The target is a cytokinin riboside 5'-monophosphate phosphoribohydrolase from Bacteroidota, and the binder is an antibody Fv, made of a heavy and a light variable domain. All structures and binding outcomes here come from computation, and none is measured.

Target sequence: MLHIGIYCSASTHIDPLFRDSAIKLATWMGQQHLTLINGGSNQGLMAIMSRTIQEQGGHSIGVIPKNFKARGWFSPYTDETVFVDDLSERKDVIKERSDVLVAFPGGIGTLDEFFDAWASFNLGFHDKPILLVNINGFYDPLITFLDSLKTARFTHDFLPNPLTIVHSVDACIDYLSERMTRPA

Starting design: VH: QVQLVESGGGSVQPGRSLRLSCEASGFTVSDYDMHWVRQPPGKGLEWVSSIRQFTGFTAYADSVKGRFTISRDNARNSLYLQMNSLRLEDTAFYYCAKESGVGYVITGDLEYWGQGTLVTVSS VL: QSVLTQPPSASGTPGQRVTISCSGSSSDLDDTFVYWYQQLPGTAPKLLIYRDDERASGVPDRFSGSRSGTSASLAISGLRSEDEADYYCAAVLKRPNQPYVFGTGTKVTVL

Co-folded model of the target and the binder:
């Protein structure tokens, strides 16, 4: 049973392209009876994916800071809710419980989680593969900026490289499908 | 200026069918979870059916499963309840209700209700 | 077999505080929310309280909700004759095939 941590937007304003892509991924995951682990928000792509997976026969786990619980910022449409003390513990629990970490289009919180996962892998704190889903070129400016960090020698190539970049939700699904099977 | 207007209620004999309609204005029906809730005269509220925003996933109370079908028509901005094989216990006021969810906020509250339409099943 | 149990009735005189309970199982109410609806005679229900304790728009602050574990409560302070109505709690359930349940209802009478 594959456990997939997905970092995505909790924004209340969502372009239909990203909504439809998130629904497609969550539907496929639910039909495969996979487990989603995310931030458990009652908002945005995060909420839509959790509920869609549950409806389609999958399992959803939400990881919620206790102060967000007090403010009602959590989805009742999850199969399991894990309450944590702060955002740092939230990131740690999502990494610990996931087999694969996926960054979907999102905002600052998504990028915080994505860079936390990547930096902590490079420093040896976990061994989880990381997938960046660059739908419709959404992350092109970020990818360009990351190249400039290497050119300016603020970073270097780490080995092994945990990061795979895909450019569509279909490619994301293909990547995850291969990890569900045992390659020869 | 959200408004929900139910129609299609009436008196029918057991075993017959009725189709209830709920015309919505001030919002797009497919952007929100929509519900049918019924209330037998002099009794309490009973959830009947729902259809989910965007995905169109449907759910039904056990008492109506297999007999009732919820649907929506985005072109007419309307919600429907097809009620087949009606029974005496289906006699109730039927309300159309909109769940809130402003900007993809999933809250679970039924913030707007129609006036209801009466369905009477009697021989 | 989800059930939210309310007392069938409650009463008070003008100015008094009336409290309505709503209880369910932990499997139904853990990590979810309770809602409260008011139904005046001959009208459709109206949302009063969402997410346990938040007042809906236009609801006077003499209406308040609270929650402790599997028990929720609606309080009406400064009871008025226009508060005579039926009151229902409700909950979102962690079951996609039955995502919503209403309580048994409480008739509030103003004496």
């Amino acid at each position: 049973m594959l456990h997939i941590g997905i970092y995505c937007s909790a924004s209340t304003h969502i372009d239909p392209l990203f909504r439809d892509s998130a629904i497609k991924l969550a539907t496929w995951m639910g039909q495969q009876h996979l487990t989603l682990i995310n931030g458990g928000s009652n908002q945005g792509l995060m909420a839509i994916m959790s509920r869609t997976i549950q409806e389609q026969g999958g399992h959803s786990i939400g990881v919620i800071p206790k102060n967000f619980k007090a403010r009602g910022w959590f989805s009742p449409y999850t199969d399991e809710t894990v309450f944590v003390d702060d955002l740092s513990e939230r990131k740690d629990v999502i990494k610990e419980r996931s087999d694969v970490l996926v960054a979907f289009p999102g905002g600052i919180g998504t990028l915080d989680e994505f860079f936390d996962a990547w930096a902590s892998f490079n420093l040896g704190f976990h061994d989880k593969p990381i997938l960046l889903v660059n739908i419709n070129g959404f992350y092109d400016p970020l990818i360009t900026f990351l190249d400039s960090l290497k050119t300016a020698r603020f970073t270097h190539d780490f080995l092994p490289n945990p990061l795979t970049i895909v450019h569509s939700v279909d490619a994301c699904i293909d990547y995850l499908s291969e990890r569900m099977t045992r390659p020869a | 200026q959200v408004q929900l207007v139910e129609s299609g209620g009436g008196s029918v004999q057991p075993g017959r069918s009725l189709r209830l309609s709920c015309e919505a204005s001030g919002f797009t029906v497919s952007d929100y979870d929509m519900h049918w809730v019924r209330q037998p005269p002099g009794k309490g509220l009973e959830w009947v059916s729902s259809i989910r925003q965007f995905t169109g996933f449907t759910a039904y109370a056990d008492s109506v499963k297999g007999r009732f079908t919820i649907s929506r028509d985005n072109a007419r901005n309307s919600l429907y309840l097809q009620m087949n094989s009606l029974r005496l216990e289906d006699t109730a006021f039927y309300y159309c209700a909109k769940e809130s969810g402003v900007g993809y906020v999933i809250t679970g509250d039924l913030e707007y209700w129609g006036q209801g339409t009466l369905v009477t099943v009697s021989s | 077999q989800s059930v939210l149990t309310q007392p069938p009735s409650a009463s008070g005189t003008p100015g008094q505080r009336v409290t309505i309970s709503c209880s369910g199982s932990s499997s139904d109410l853990d990590d979810t929310f309770v809602y409260w609806y008011q139904q005046l005679p001959g009208t459709a229900p109206k949302l009063l309280i969402y997410r346990d304790d938040e007042r809906a728009s236009g609801v006077p602050d003499r209406f308040s909700g609270s929650r402790s574990g599997t028990s929720a409560s609606l309080a009406i302070s400064g009871l008025r004759s226009e508060d005579e109505a039926d009151y229902y709690c409700a909950a979102v359930l962690k079951r996609p095939n039955q995502p919503y349940v209403f309580g048994t209802g409480t008739k509030v009478t103003v004496l």

Residues are numbered sequentially along each chain, without an antibody numbering scheme.

In the starting model, heavy CDR3 lies along the target from Thr12 to Tyr77, making backbone hydrogen bonds with the loop that holds Asn42 and Gly44. Heavy CDR1 and CDR2 meet a helix carrying the target's Arg51 and Glu55. The light chain covers the target's loop from Gly72 to Thr78 and the strand beyond it. Each step mutates the best design so far and is compared with it.

## Step 1: Heavy 57 and 99

What happens with heavy F57E and heavy E99D together?

Prediction: Computed binding drops sharply, and both mutations are dropped. Heavy Phe57 packs against the target's Glu55, while heavy Glu99 only grazes Tyr77. The variant has no reliable pose, so its contacts cannot be read. Placing a carboxylate beside Glu55 could cause repulsion, but this step cannot separate the mutations.

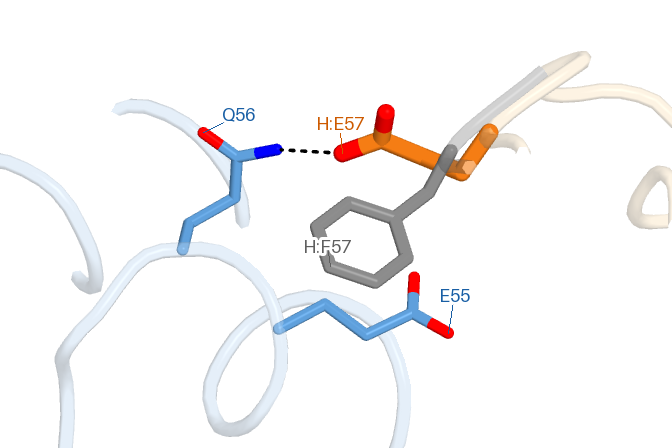
Heavy F57E near the target's Glu55 and Gln56, with the old side chain in gray, the new one in orange and target residues in blue. Throughout, dashed lines are the polar contacts of just the one model drawn; some don't hold up in repeat predictions, and the text doesn't count them.

## Step 2: Heavy 52

How does the design respond to heavy R52T?

Prediction: It is expected to be a weaker binder, so arginine stays. Heavy Arg52 forms a salt bridge with the target's Glu55 and packs against Arg51 and Tyr77. Threonine keeps only packing on Glu55, and neighboring heavy residues lose contacts with Arg51 and Ile23, although heavy Thr55 gains a hydrogen bond to Glu55. Arginine's reach and salt bridge seem to outweigh the cost of sitting near the target's positive Arg51.

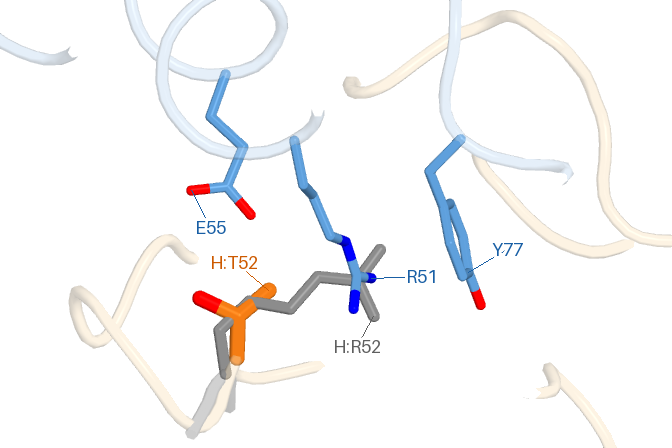
Heavy R52T with the target's Arg51, Glu55 and Tyr77.

## Step 3: Heavy 57

What does heavy F57L do by itself?

Prediction: The change is predicted to be severely damaging and is discarded. Leucine is hydrophobic like phenylalanine, yet the model no longer places the antibody with confidence. The flat ring lying against the target's Glu55 may provide a fit that a branched side chain cannot, though that contact hardly explains so large an effect.

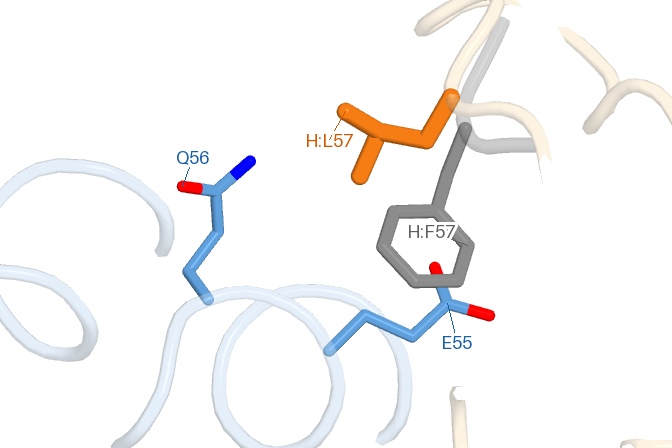
Heavy F57L beside the target's Glu55 and Gln56.

## Step 4: Heavy 106 and light 31

How do heavy I106F and light D31N fare as a pair?

Prediction: The pair is predicted to bind better, and both mutations carry forward. Heavy Phe106 keeps isoleucine's packing on the target's Ala47, Arg51 and Tyr77 and also reaches Ile48. Its backbone still bonds to the backbone of Asn42, though a bond to that residue's side chain is lost.

Light Asn31 packs on the target's Thr81 and Phe83 as aspartate did, without the charge. Elsewhere, heavy Thr55 gains a hydrogen bond to Glu55, while light Pro96 loses contact with it. Fuller packing by the ring is a plausible cause, but either mutation could contribute.

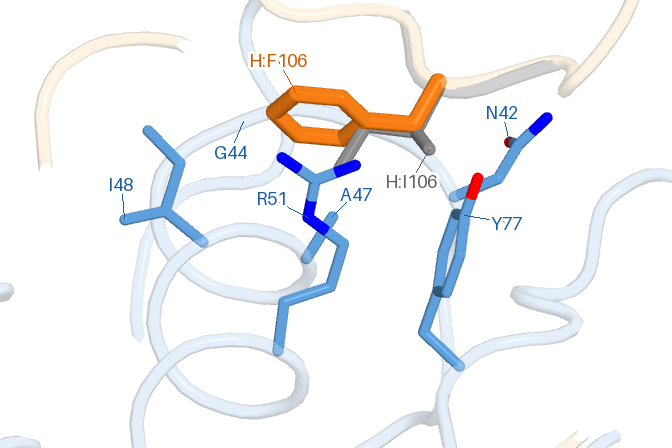
Heavy I106F among the target's Asn42, Ala47, Ile48, Arg51 and Tyr77.

## Step 5: Heavy 107

What is the effect of heavy T107N?

Prediction: Computed binding is essentially unchanged, and the mutation is not adopted in this step. Threonine only brushes the target's Asn42, whereas asparagine's amide hydrogen-bonds to it. However, heavy Phe106 loses its packing on Tyr77, which may offset the new bond.

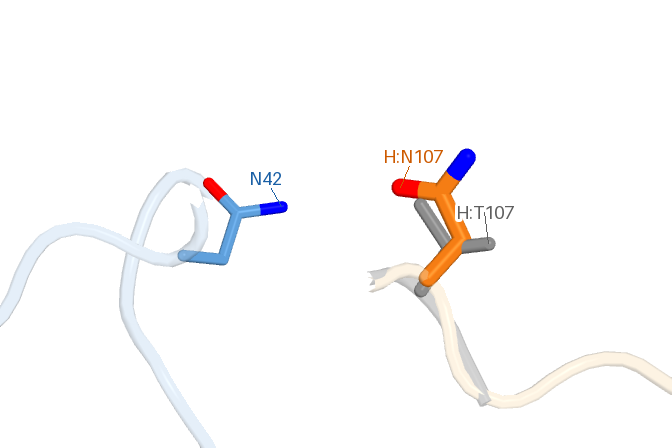
Heavy T107N next to the target's Asn42.

## Step 6: Heavy 107 and light 51

What if heavy T107N comes with light R51K?

Prediction: This is a predicted gain, and both mutations join the best design so far. Heavy Asn107 again bonds to the target's Asn42. Light Arg51 makes only glancing contact with the target's Asn42 and Gly72, but lysine packs on Gly72 and hydrogen-bonds to its backbone. Heavy Arg52 also gains a bond to the backbone of the target's Arg51. Since T107N alone makes little difference, the lysine probably drives the gain, either by itself or in partnership with Asn107.

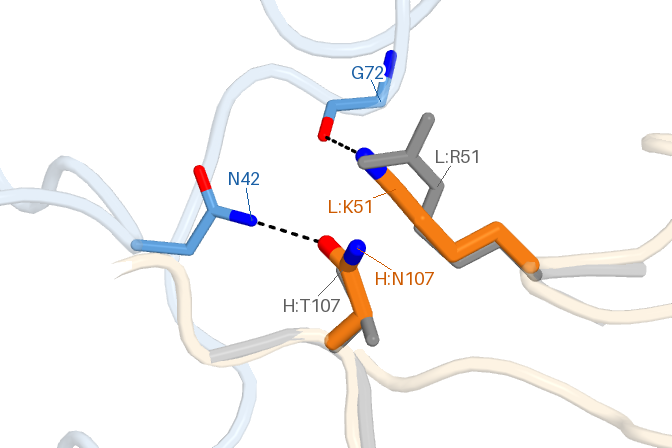
Light R51K and heavy T107N with the target's Gly72 and Asn42.

## Step 7: Heavy 57 and 99

How does the interface take heavy F57R and heavy E99R?

Prediction: The variant is predicted to bind far worse and is set aside. It gives up the packing of heavy Phe57 on the target's Glu55 and the side chain of heavy Glu99, which by now hydrogen-bonds to Tyr77. Arginine at 57 might seem a natural partner for Glu55, but no dependable pose emerges. The charge reversal at 99 may share the blame, although every variant lacking Phe57 has lost its pose.

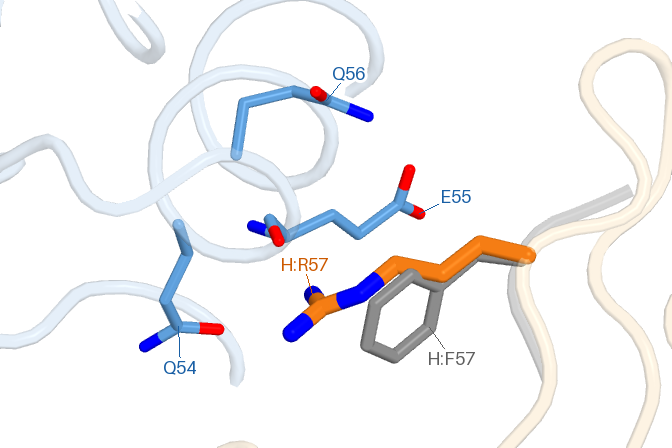
Heavy F57R, with the variant laid onto the earlier design's pose, near the target's Gln54, Glu55 and Gln56.

## Step 8: Light 31

What comes of light N31S?

Prediction: The mutation is predicted to be tolerated but brings no advantage, so asparagine remains. The shorter serine still packs on the target's Thr81 and no longer reaches Phe83. That contact with Phe83 appears to contribute little.

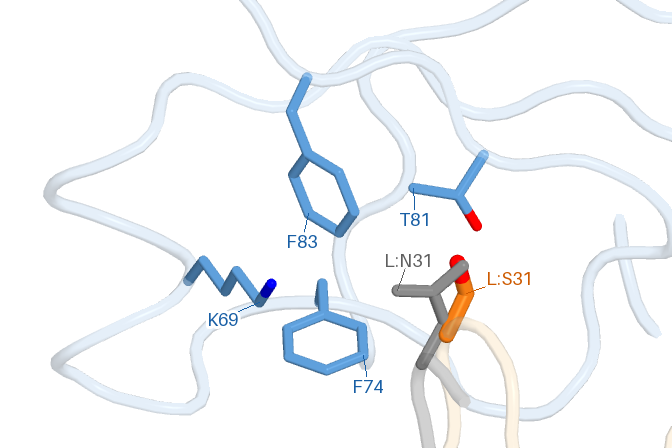
Light N31S near the target's Thr81 and Phe83.

## Step 9: Light 94

Where does light K94P leave the design?

Prediction: Computed binding goes down, and lysine is retained. Light Lys94 hydrogen-bonds to the backbone of the target's Pro76 and Thr78, and to the Thr78 side chain. Proline has no hydrogen-bond donor and only skims this loop. Packing also disappears between heavy Thr55 and Glu55, and between light Asn31 and Phe83. The missing bonds probably matter, and proline may also constrain the shape of light CDR3.

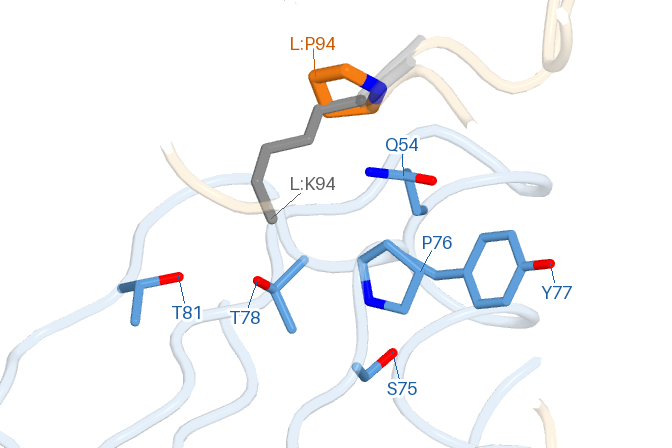
Light K94P by the target's Gln54, Pro76 and Thr78.

## Step 10: Heavy 33 and light 93

What follows from heavy D33E with light L93F?

Prediction: The result is a large predicted loss, and neither mutation is kept. Heavy Glu33 preserves aspartate's salt bridge with the target's Arg51, and light 93 has no stable target contact before or after. Nearby, however, heavy Arg52 loses its backbone bond to Arg51 and heavy Thr55 lets go of Glu55. The longer acid may displace heavy CDR2, or the bulky phenylalanine may act indirectly. Keeping a salt bridge does not guarantee keeping its surroundings.

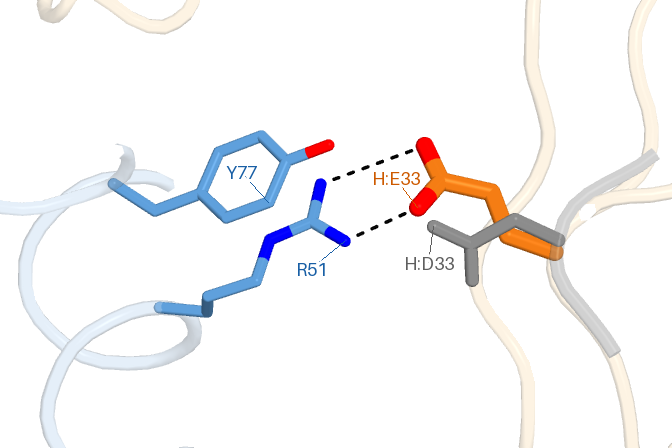
Heavy D33E with the target's Arg51 and Tyr77.

## Step 11: Heavy 103 and light 33

What do heavy G103L and light F33D bring?

Prediction: A weaker binder is expected, so both are left behind. Heavy 103 barely meets the target's Thr12 as either glycine or leucine. Light Phe33 packs on Gly72, Phe74 and Pro76, whereas aspartate retains only a faint contact with Phe74. Light Lys51 and Lys94 also lose bonds to Gly72 and the Thr78 side chain, respectively. A small charged residue seems a poor match for this nonpolar patch, though replacing the flexible glycine could also cost something.

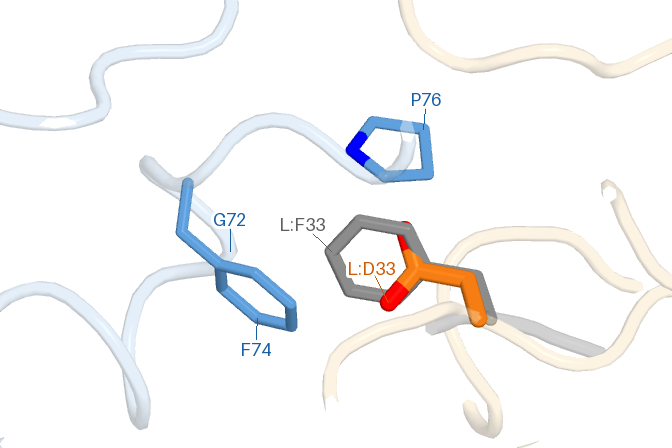
Light F33D facing the target's Gly72, Phe74 and Pro76.

## Step 12: Heavy 53

How does heavy Q53R play out?

Prediction: Computed binding goes up, and this becomes the best design so far. At this stage heavy Gln53 hardly contacts the target's Arg51. Arginine puts a positive charge close to it, which would ordinarily be unfavorable. Heavy Glu99 also loses its bond to Tyr77, and light Lys94 its bond to the Thr78 side chain. The contacts do not explain this gain.

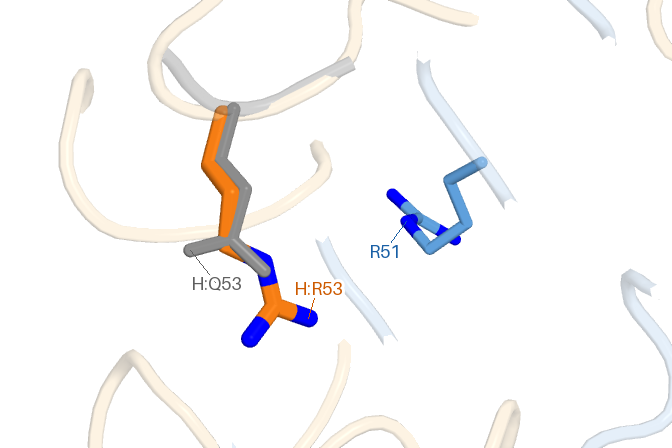
Heavy Q53R beside the target's Arg51.

## Step 13: Heavy 104 and light 31

What happens when heavy Y104N is paired with light N31L?

Prediction: The pair is predicted to bind about as well and is not carried forward. Heavy Tyr104 packs on the target's Thr12, Ile14, Arg19, Gly44 and Ile48 and bonds to the backbone of Ile14. Asparagine packs only on Thr12 and Ile48 and bonds to the backbone of Thr12 instead, while the backbone link to Gly44 survives.

Light Leu31 adds packing on Thr81 to the contact with Phe83, but light Phe33 and Lys51 lose their hold on Gly72. The new contacts may compensate for those lost, so neither mutation can be called neutral alone.

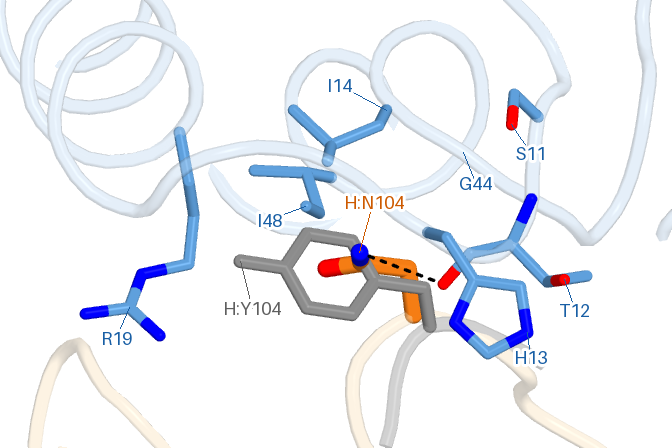
Heavy Y104N among the target's Thr12, Ile14, Arg19, Gly44 and Ile48.

## Step 14: Heavy 52 and 104

What is the outcome of heavy R52T plus heavy Y104D?

Prediction: The design is expected to be a much weaker binder, and both mutations are rejected. Heavy Thr52 hydrogen-bonds to the target's Glu55 but gives up the salt bridge and the contacts with Arg51. Heavy Asp104 bonds to the backbone of His13 and Ile14 and stays linked to Gly44, yet lacks tyrosine's packing on Ile14, Arg19 and Ile48. R52T is already a predicted loss in step 2, and an acid in this partly nonpolar site may deepen it.

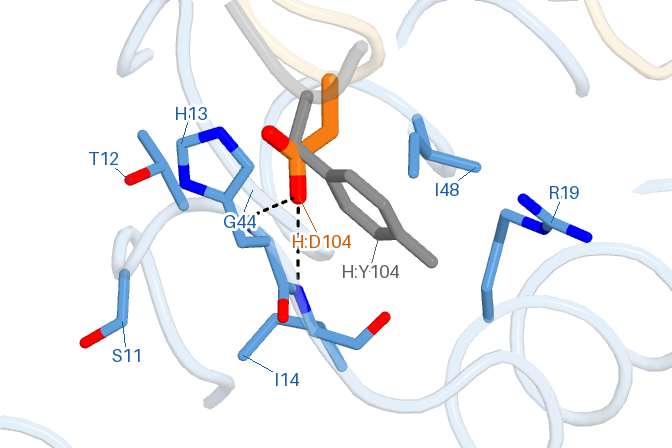
Heavy Y104D near the target's Thr12, His13, Ile14 and Gly44.

## Step 15: Heavy 104 and light 33

What about heavy Y104F with light F33Y?

Prediction: The combination is predicted to bind worse and is not adopted. Without the hydroxyl, heavy Phe104 loses the bond to the backbone of the target's Ile14, along with packing on Ile48. Light Tyr33 keeps phenylalanine's packing and adds bonds to the backbone of Gly72 and Phe74. The contacts point toward heavy 104 as the source of the loss, though the mutations are not tested separately.

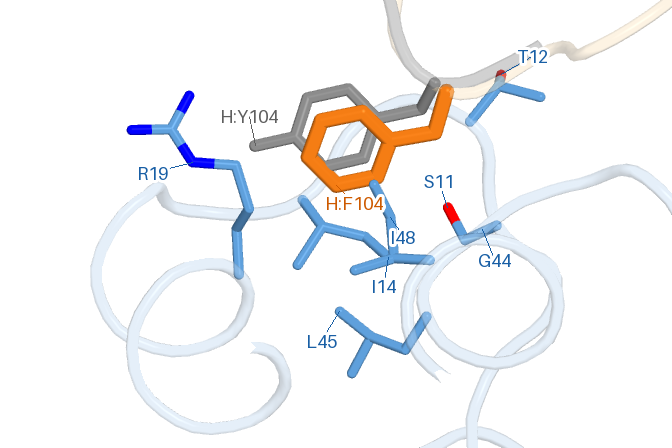
Heavy Y104F among the target's Thr12, Ile14, Arg19, Gly44 and Ile48.

## The resulting design

The best design overall comes from step 12, carrying heavy Q53R, I106F and T107N with light D31N and R51K. It is predicted to bind far better than the start, with a confidently modelled interface.

Final design: VH: QVQLVESGGGSVQPGRSLRLSCEASGFTVSDYDMHWVRQPPGKGLEWVSSIRRFTGFTAYADSVKGRFTISRDNARNSLYLQMNSLRLEDTAFYYCAKESGVGYVFNGDLEYWGQGTLVTVSS VL: QSVLTQPPSASGTPGQRVTISCSGSSSDLDNTFVYWYQQLPGTAPKLLIYKDDERASGVPDRFSGSRSGTSASLAISGLRSEDEADYYCAAVLKRPNQPYVFGTGTKVTVL

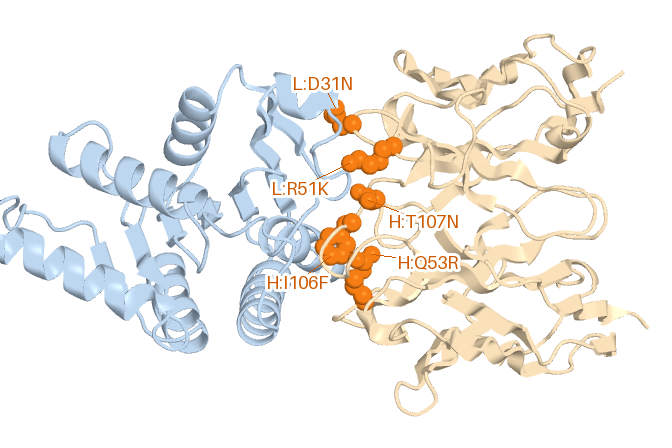
The whole final complex, with the target in pale blue, the binder in pale orange and side chains that differ from the start as orange spheres.

## What this target wants

Around the target's Arg51 and Glu55, the predictions favor aspartate at heavy 33, arginine at heavy 52 and phenylalanine at heavy 57, where even leucine is a large predicted loss. Arginine is also favored at heavy 53, for unclear reasons.

In heavy CDR3, the favored design has Phe106 packed against the target's Ala47, Ile48, Arg51 and Tyr77, and Asn107 bonded to Asn42. Heavy 104 appears to suit a neutral side chain that can hydrogen-bond to the backbone around Thr12 and Ile14: tyrosine, or asparagine when paired with light Leu31.

Along the target's Gly72 to Thr78 loop, the predictions favor a ring at light 33 and lysines at light 51 and 94 that bond to the backbone. Light 31 seems more permissive.

They argue against replacing heavy Phe57, shortening heavy Arg52 to threonine or putting proline at light 94. Glutamate at heavy 33, aspartate or phenylalanine at heavy 104, and aspartate at light 33 also deserve caution, though each is tested only alongside another mutation.